Client: The target is the bacterial cold shock-like protein CspA: MSNQREFGIVKWFNNDKGFGFISPEAGGKDLFAHYSEISGSGHRSLEENQRVSYIAAAGQKGPQATAIEVA

The starting nanobody is: QLQLVESGGGLVQPGGSLRLSCEASGFTFGFTFTGWYRQAPGKQRELVAFIWDDGSTKYADSVKGRFTISRDNAKNTVYLQMNSLRPEDTAIYYCAKDVPTSVGTSWIVTEYWGKGTPVTVSS

Co-folded model of the target and the binder:
């Protein structure tokens, strides 16, 4: 089964280091966001309070967002 | 307990090359994101390059095409290959790791720093 896309709000993102965190709109645990998971050509950054969609992954290291798209 | 040790610095002529190493010990778990930073006299410390556990990398514009960050997970070591060195690359080079940890419903990021390895590029 494929994971469903969820929506969240960027809590913060450090563009120089290429990572940050997303708060799910549905509540629950914050998700780690890596710049390599951000969809789009050439511009792999997020801004605080930006609405995004993603596929949640429950890794051994903690919750993370994959296939991140700006909503 | 958690330690980062840089090595490979030294004196080199312009146009030369050096390979820096950052050996990590005591790290047990979590995302580990390793960066090389440098600080020249009278300047603020600046990011040079980052590498993530998945192998993705980022570089400062000033070093793109000349420096390459890489890793050897079996040796817990991250490298910075510095080619075509210039006098303006003269600095103390520091290795740092960011360790994001999931705690409750949040994440905390802890930074660990090495003591630095000096690099001098001069005739």
């Amino acid at each position: 089964m494929s994971n469903q896309r969820e929506f969240g709000i960027v809590k913060w993102f450090n563009n120089d280091k290429g990572f940050g965190f997303i708060s799910p709109e549905a509540g629950g645990k914050d998700l780690f966001a890596h710049y390599s998971e951000i969809s789009g050509s050439g511009h792999r950054s997020l801004e605080e309070n930006q609405r995004v969609s993603y596929i949640a992954a429950a890794g051994q290291k903690g919750p993370q967002a994959t296939a991140i798209e700006v909503a | 307990q958690l330690q980062l040790v840089e090595s490979g610095g030294g004196l080199v002529q312009p146009g030369g090359s050096l390979r820096l190493s950052c050996e990590a010990s005591g790290f047990t778990f979590g995302f580990t994101f390793t960066g090389w930073y440098r600080q020249a006299p009278g300047k603020q410390r600046e990011l040079v390059a980052f590498i993530w556990d998945d192998g993705s990398t980022k570089y400062a514009d000033s070093v793109k095409g000349r420096f390459t960050i890489s890793r050897d997970n079996a040796k817990n070591t991250v490298y910075l290959q510095m080619n075509s060195l210039r006098p303006e690359d003269t600095a103390i080079y520091y290795c740092a790791k960011d360790v994001p940890t999931s705690v409750g419903t949040s994440w905390i990021v802890t930074e660990y720093w090495g003591k630095g390895t000096p690099v001098t590029v001069s005739s």

Consultant: Every structure and binding outcome here is a computed prediction, and none is measured.

Client: Numbering sequentially along each chain, is the binder edit p.Gly30Ile in CDR1 deleterious to binding?

Consultant: No, it is predicted to be neutral. Glycine and isoleucine both only graze target Lys61, so the added hydrophobic bulk appears to find nothing to pack against. The starting design remains the incumbent, our best so far.

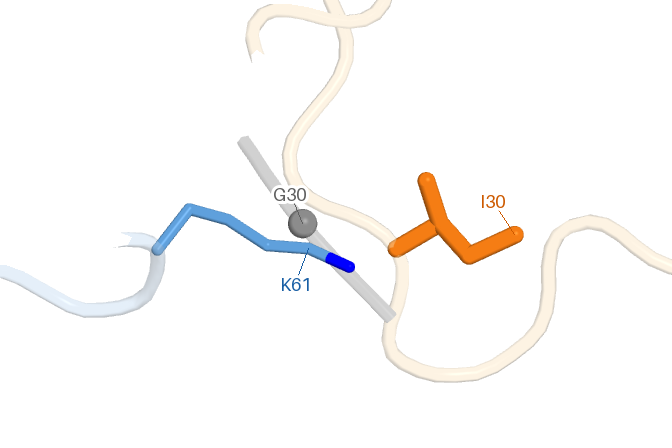
The p.Gly30Ile edit beside target Lys61, with the old side chain gray, the new one orange and target residues blue. Here and below, any dashes link polar atoms that lie close in one sampled model; only those that persist from model to model count as bonds in the text.

Client: Following p.Ser106Ala in CDR3, how does the mutant compare with the incumbent?

Consultant: It is predicted to bind worse, so serine stays. Its light contacts with target Lys11 and Asp30 disappear, as does the backbone hydrogen bond between binder Thr105 and target Asp30. The serine hydroxyl may help position this stretch of loop.

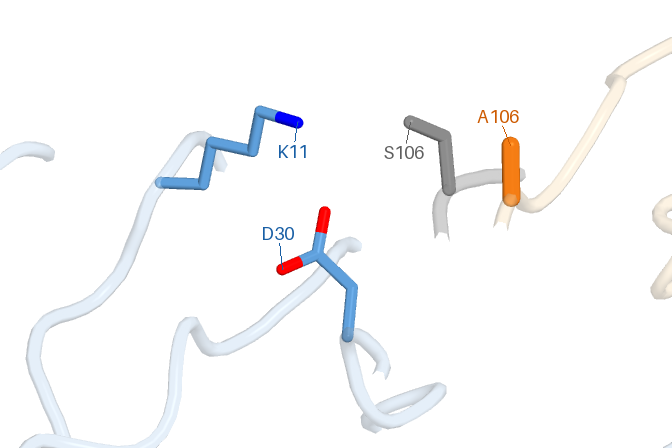
The p.Ser106Ala edit with target Lys11 and Asp30.

Client: Does p.Phe33Tyr in CDR1 weaken or strengthen the association?

Consultant: Neither, in the predictions, and the incumbent stands. With its added hydroxyl, the ring trades target Phe32 for Lys17, while binder Trp52 loses contact with target Gly18. Either aromatic side chain seems acceptable here.

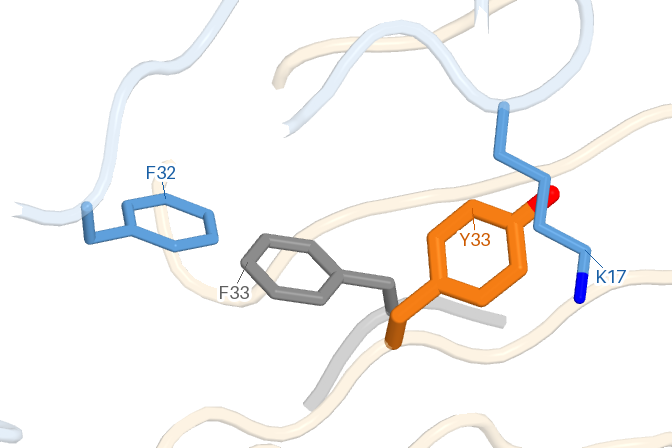
The p.Phe33Tyr edit with target Lys17 and Phe32.

Client: Is p.Glu111Gly in CDR3 deleterious?

Consultant: No, predicted binding is about the same, so glutamate stays. Its salt bridge to target Lys17 is lost, while binder Trp107 gains contact with target Lys61. The bridge may be dispensable because binder Asp98 also pairs with target Lys17.

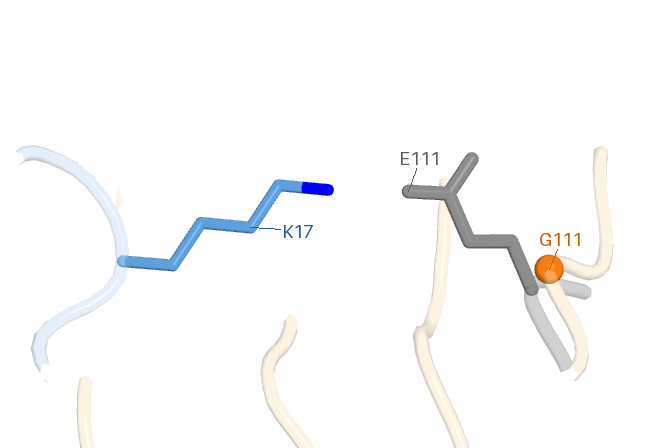
The p.Glu111Gly edit with target Lys17.

Client: How does binding compare after p.Val109Ala in CDR3?

Consultant: It is expected to be worse, and valine is kept. Valine rests against target Trp12, Phe19 and Phe21, whereas the mutant cannot be placed reliably on the target. Alanine is probably too small to cover this aromatic patch.

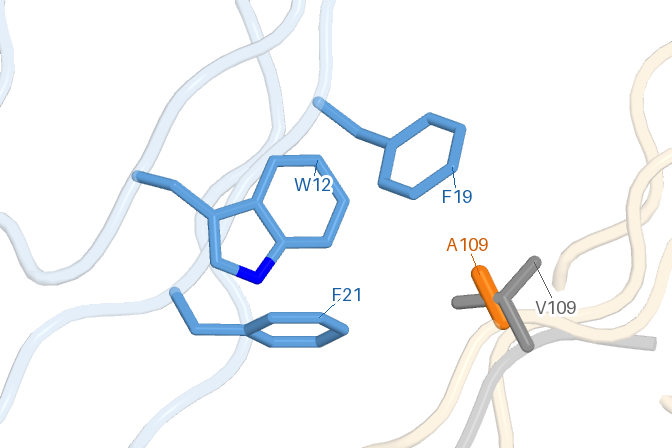
The p.Val109Ala edit with target Trp12, Phe19 and Phe21.

Client: Does p.Asp54Tyr in CDR2 weaken or strengthen the association?

Consultant: It weakens the predicted association and is dropped. Aspartate only brushes target His34 and Ser36. A large ring may not fit there, but the mutant's position on the target is too uncertain to show why it fares worse.

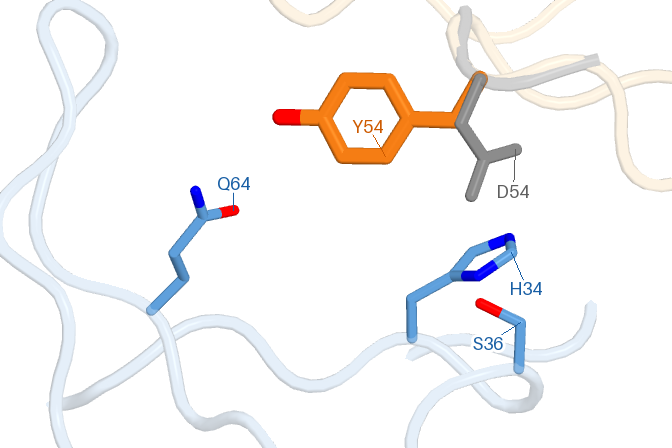
The p.Asp54Tyr mutant laid onto the earlier design's pose, with target His34, Ser36 and Gln64.

Client: Is p.Ser102Tyr in CDR3 deleterious to binding?

Consultant: No, it is predicted to be advantageous, and this mutant becomes the incumbent. Serine merely skims target Lys61, Gly62 and Pro63, while tyrosine packs against the last two. A glycine and a proline plausibly make a good seat for a flat ring.

Binder Trp107 also gains contact with target Lys61 and a hydrogen bond to the backbone of target Pro63. In exchange, target Asp30 loses its packing with binder Trp107 and its backbone bond to binder Thr105, and binder Trp52 stops packing against target His34.

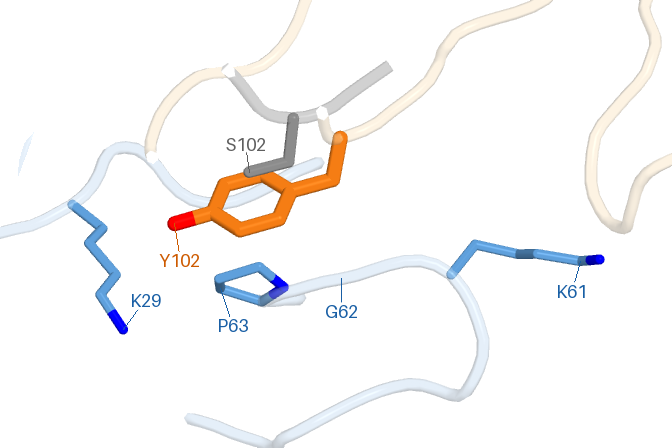
The p.Ser102Tyr edit with target Lys29, Lys61, Gly62 and Pro63.

Client: Following p.Val109Phe, how does the mutant compare with this incumbent?

Consultant: It is modelled as binding worse, so valine stays. Phenylalanine keeps target Phe19 but loses Trp12 and Phe21. Taken with the alanine result, this suggests that the patch selects for size and shape as well as hydrophobicity.

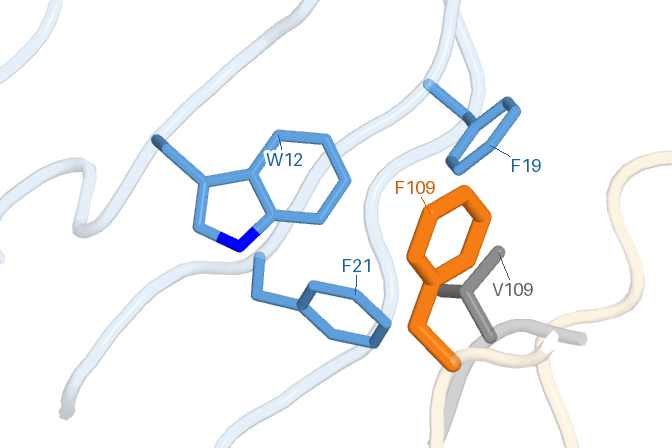
The p.Val109Phe edit with target Trp12, Phe19 and Phe21.

Client: Does p.Tyr102Lys weaken or strengthen the association?

Consultant: It is predicted to weaken it greatly and is not kept. No dependable arrangement of the complex emerges. A flexible, charged chain is presumably a poor substitute for the ring lying on target Gly62 and Pro63.

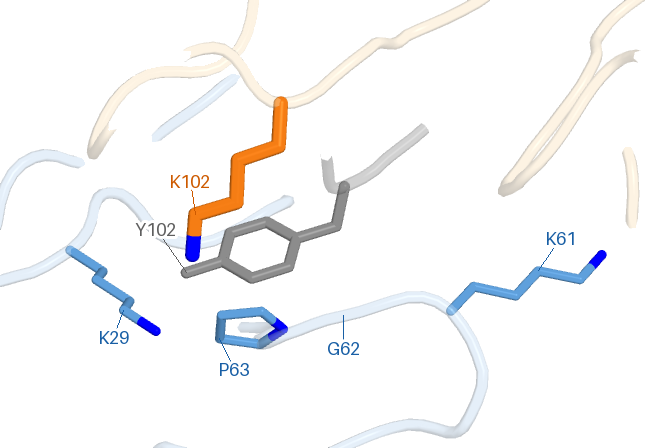
The p.Tyr102Lys edit with target Lys29, Lys61, Gly62 and Pro63.

Client: Is the opposite charge, p.Tyr102Asp, deleterious?

Consultant: Yes, severely so in the predictions, and tyrosine stays. Aspartate forms a salt bridge with target Lys29 and keeps Gly62, but loses Pro63. Binder Trp107 regains packing with target Asp30 but gives up its hydrogen bond to target Pro63, and binder Pro100 leaves target Phe19. The charge pair apparently cannot replace the ring's packing.

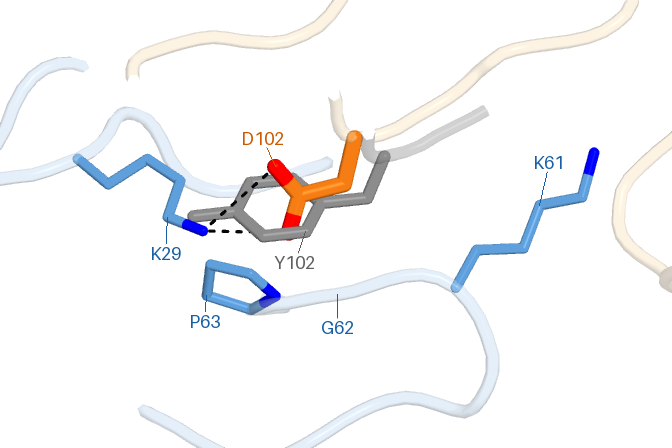
The p.Tyr102Asp edit with target Lys29, Lys61, Gly62 and Pro63.

Client: How does p.Asp53Tyr in CDR2 compare with the incumbent?

Consultant: Its computed binding is worse, so aspartate is retained. Aspartate has no stable target contact in the incumbent, and tyrosine only grazes target His34, so these contacts do not explain the result. In the starting design, though, binder Asp53 pairs with target Lys61, hinting that its charge matters.

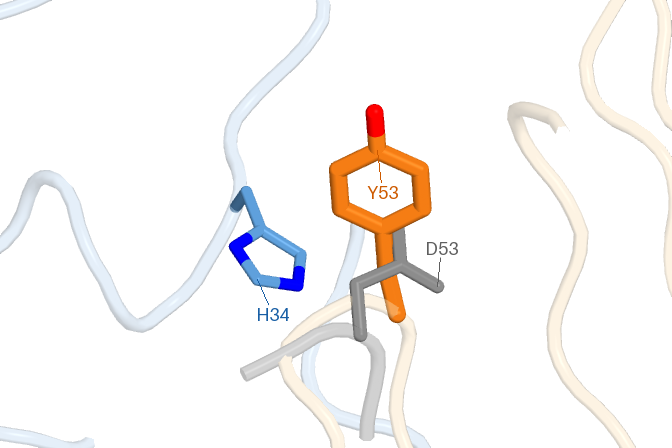
The p.Asp53Tyr edit with target His34.

Client: Does p.Pro100Glu in CDR3 weaken or strengthen the association?

Consultant: It greatly weakens the predicted association and is set aside. Both residues lie against target Phe19 and Phe32, so the likely cost is burying a charge against nonpolar rings. Nearby, binder Phe33 moves from target Phe19, Phe32 and His34 to Lys17, while binder Trp52 takes up those two phenylalanines.

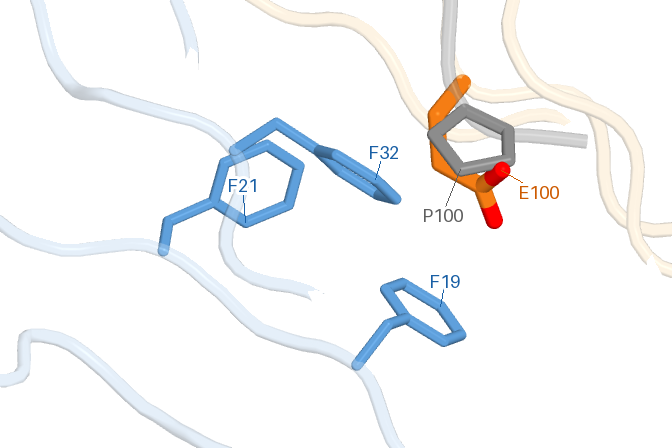
The p.Pro100Glu edit with target Phe19, Phe21 and Phe32.

Client: Is p.Lys58Gly in CDR2 deleterious?

Consultant: No, it is predicted to improve binding, and it joins Tyr102 in a new incumbent. Lysine packs and forms a salt bridge with target Asp16, whereas glycine makes no lasting contact. Binder Phe33 and Trp52 change partners just as they do with p.Pro100Glu, so that shift alone cannot explain the gain. Removing the long side chain may let the binder settle differently.

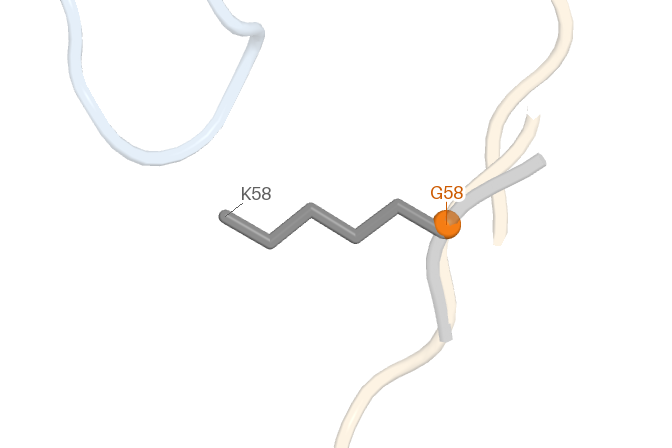
The p.Lys58Gly edit, with the old binder laid onto the new pose and no target residue near enough to draw.

Client: Following p.Asp54Thr, how does the mutant compare?

Consultant: It is expected to bind comparably, leaving the incumbent unchanged. The faint contacts with target His34 and Ser36 vanish at no evident cost. This position seems to tolerate a small replacement better than a bulky tyrosine.

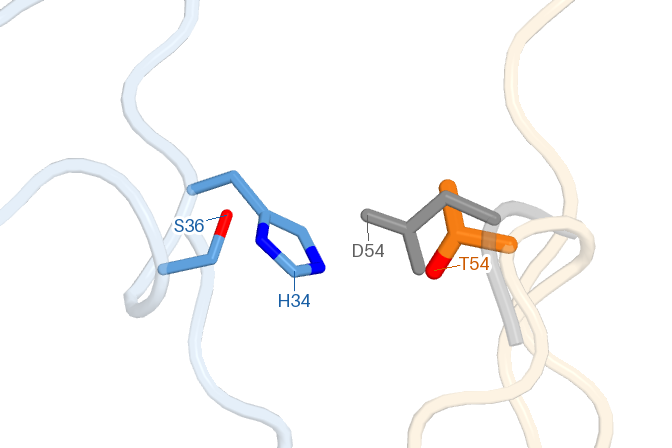
The p.Asp54Thr edit with target His34 and Ser36.

Client: Does p.Gly30Glu weaken or strengthen the association?

Consultant: It sharply weakens the modelled association, so glycine stays. Glutamate still only brushes target Lys61, forming no salt bridge. Binder Trp107 gains target Leu31 and Lys61, while binder Pro100 loses target Phe19. Since isoleucine is tolerated in the starting design, charge is a likelier cause than bulk, though the contacts do not settle it.

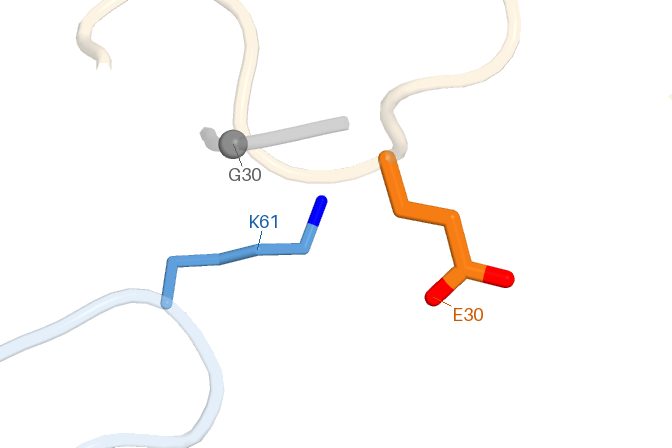
The p.Gly30Glu edit beside target Lys61, with the old binder laid onto the new pose.

Client: Is p.Pro100Ile deleterious to binding?

Consultant: No, it is predicted to be advantageous and is carried into the incumbent. Isoleucine keeps target Phe19 and Phe32 and also reaches Phe21. A branched, nonpolar chain probably covers these rings more fully than proline, without glutamate's charge. The backbone of binder Gly30 gains a hydrogen bond to target Lys61, while binder Trp107 loses its bond to the backbone of target Pro63.

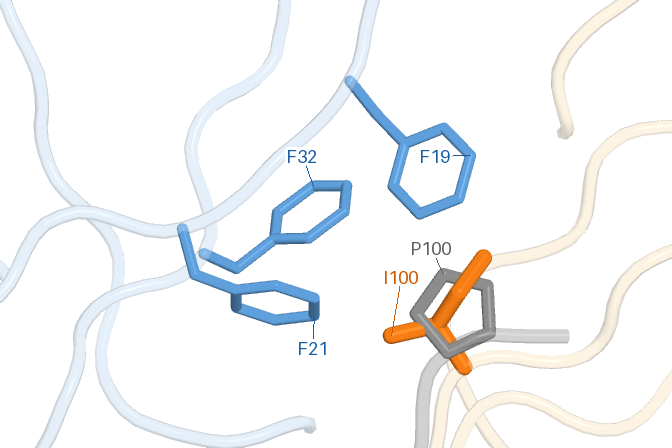
The p.Pro100Ile edit with target Phe19, Phe21 and Phe32.

Client: Following p.Trp52Leu in CDR2, how does the mutant compare with the incumbent?

Consultant: It is predicted to bind worse, so tryptophan remains. Tryptophan hydrogen-bonds to the backbone of target Lys17 and lies against target Phe19, Phe32 and His34. Leucine keeps only His34 of these and adds target Tyr35. Binder Phe33 and Asp98 pick up target Phe19, but apparently cannot make up for the broad ring and its hydrogen-bond donor.

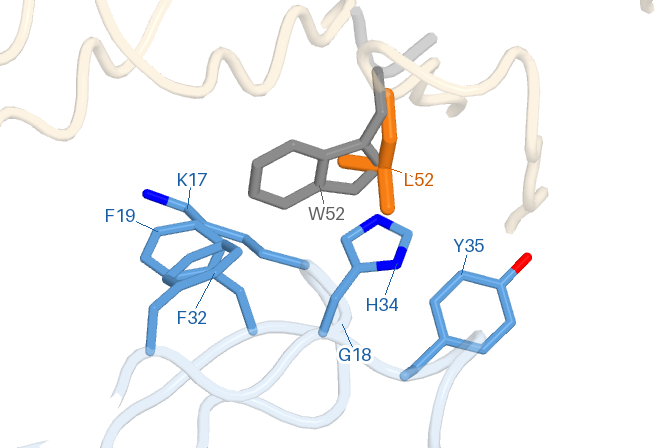
The p.Trp52Leu edit with target Lys17, Gly18, Phe19, Phe32, His34 and Tyr35.

Client: Which design is best overall?

Consultant: The one combining p.Ser102Tyr, p.Lys58Gly and p.Pro100Ile. It is predicted to bind far better than the start, and its interface is modelled with confidence.

Its sequence is: QLQLVESGGGLVQPGGSLRLSCEASGFTFGFTFTGWYRQAPGKQRELVAFIWDDGSTGYADSVKGRFTISRDNAKNTVYLQMNSLRPEDTAIYYCAKDVITYVGTSWIVTEYWGKGTPVTVSS

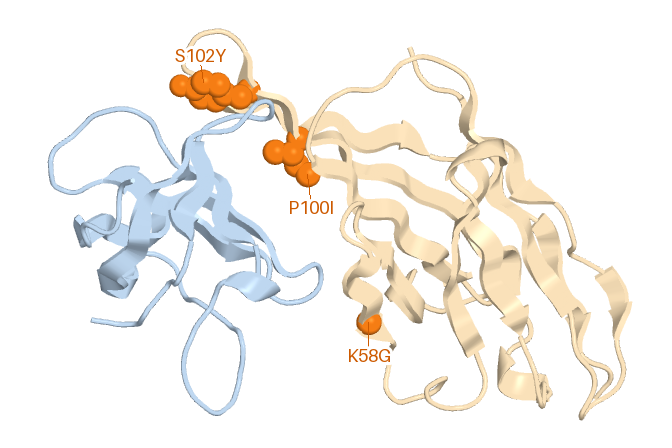
The whole final complex, with the target pale blue, the binder pale orange and side chains that differ from the start as orange spheres.

Client: What does this target want from a binder?

Consultant: The predictions favor close nonpolar cover of target Phe19, Phe21 and Phe32. On the binder, that means branched aliphatic side chains at 100 and 109, and tryptophan at 52 for both packing and a hydrogen bond. They also favor tyrosine at binder position 102, against target Gly62 and Pro63, and glycine over lysine at binder position 58, for less clear reasons.

Binder Phe31 and Trp107 add to the aromatic cover, though no edit tests them. Around it, binder Asp53 pairs with target Lys61, and binder Asp98 and Glu111 with target Lys17. Binder Asp53 and Ser106 look worth keeping, while Glu111 appears dispensable.

The predictions disfavor glutamate at binder positions 30 and 100, either charge at 102, tyrosine at 53 or 54, leucine at 52, and a much smaller or larger residue at 109. On this surface, well-fitted packing is expected to matter more than an extra salt bridge.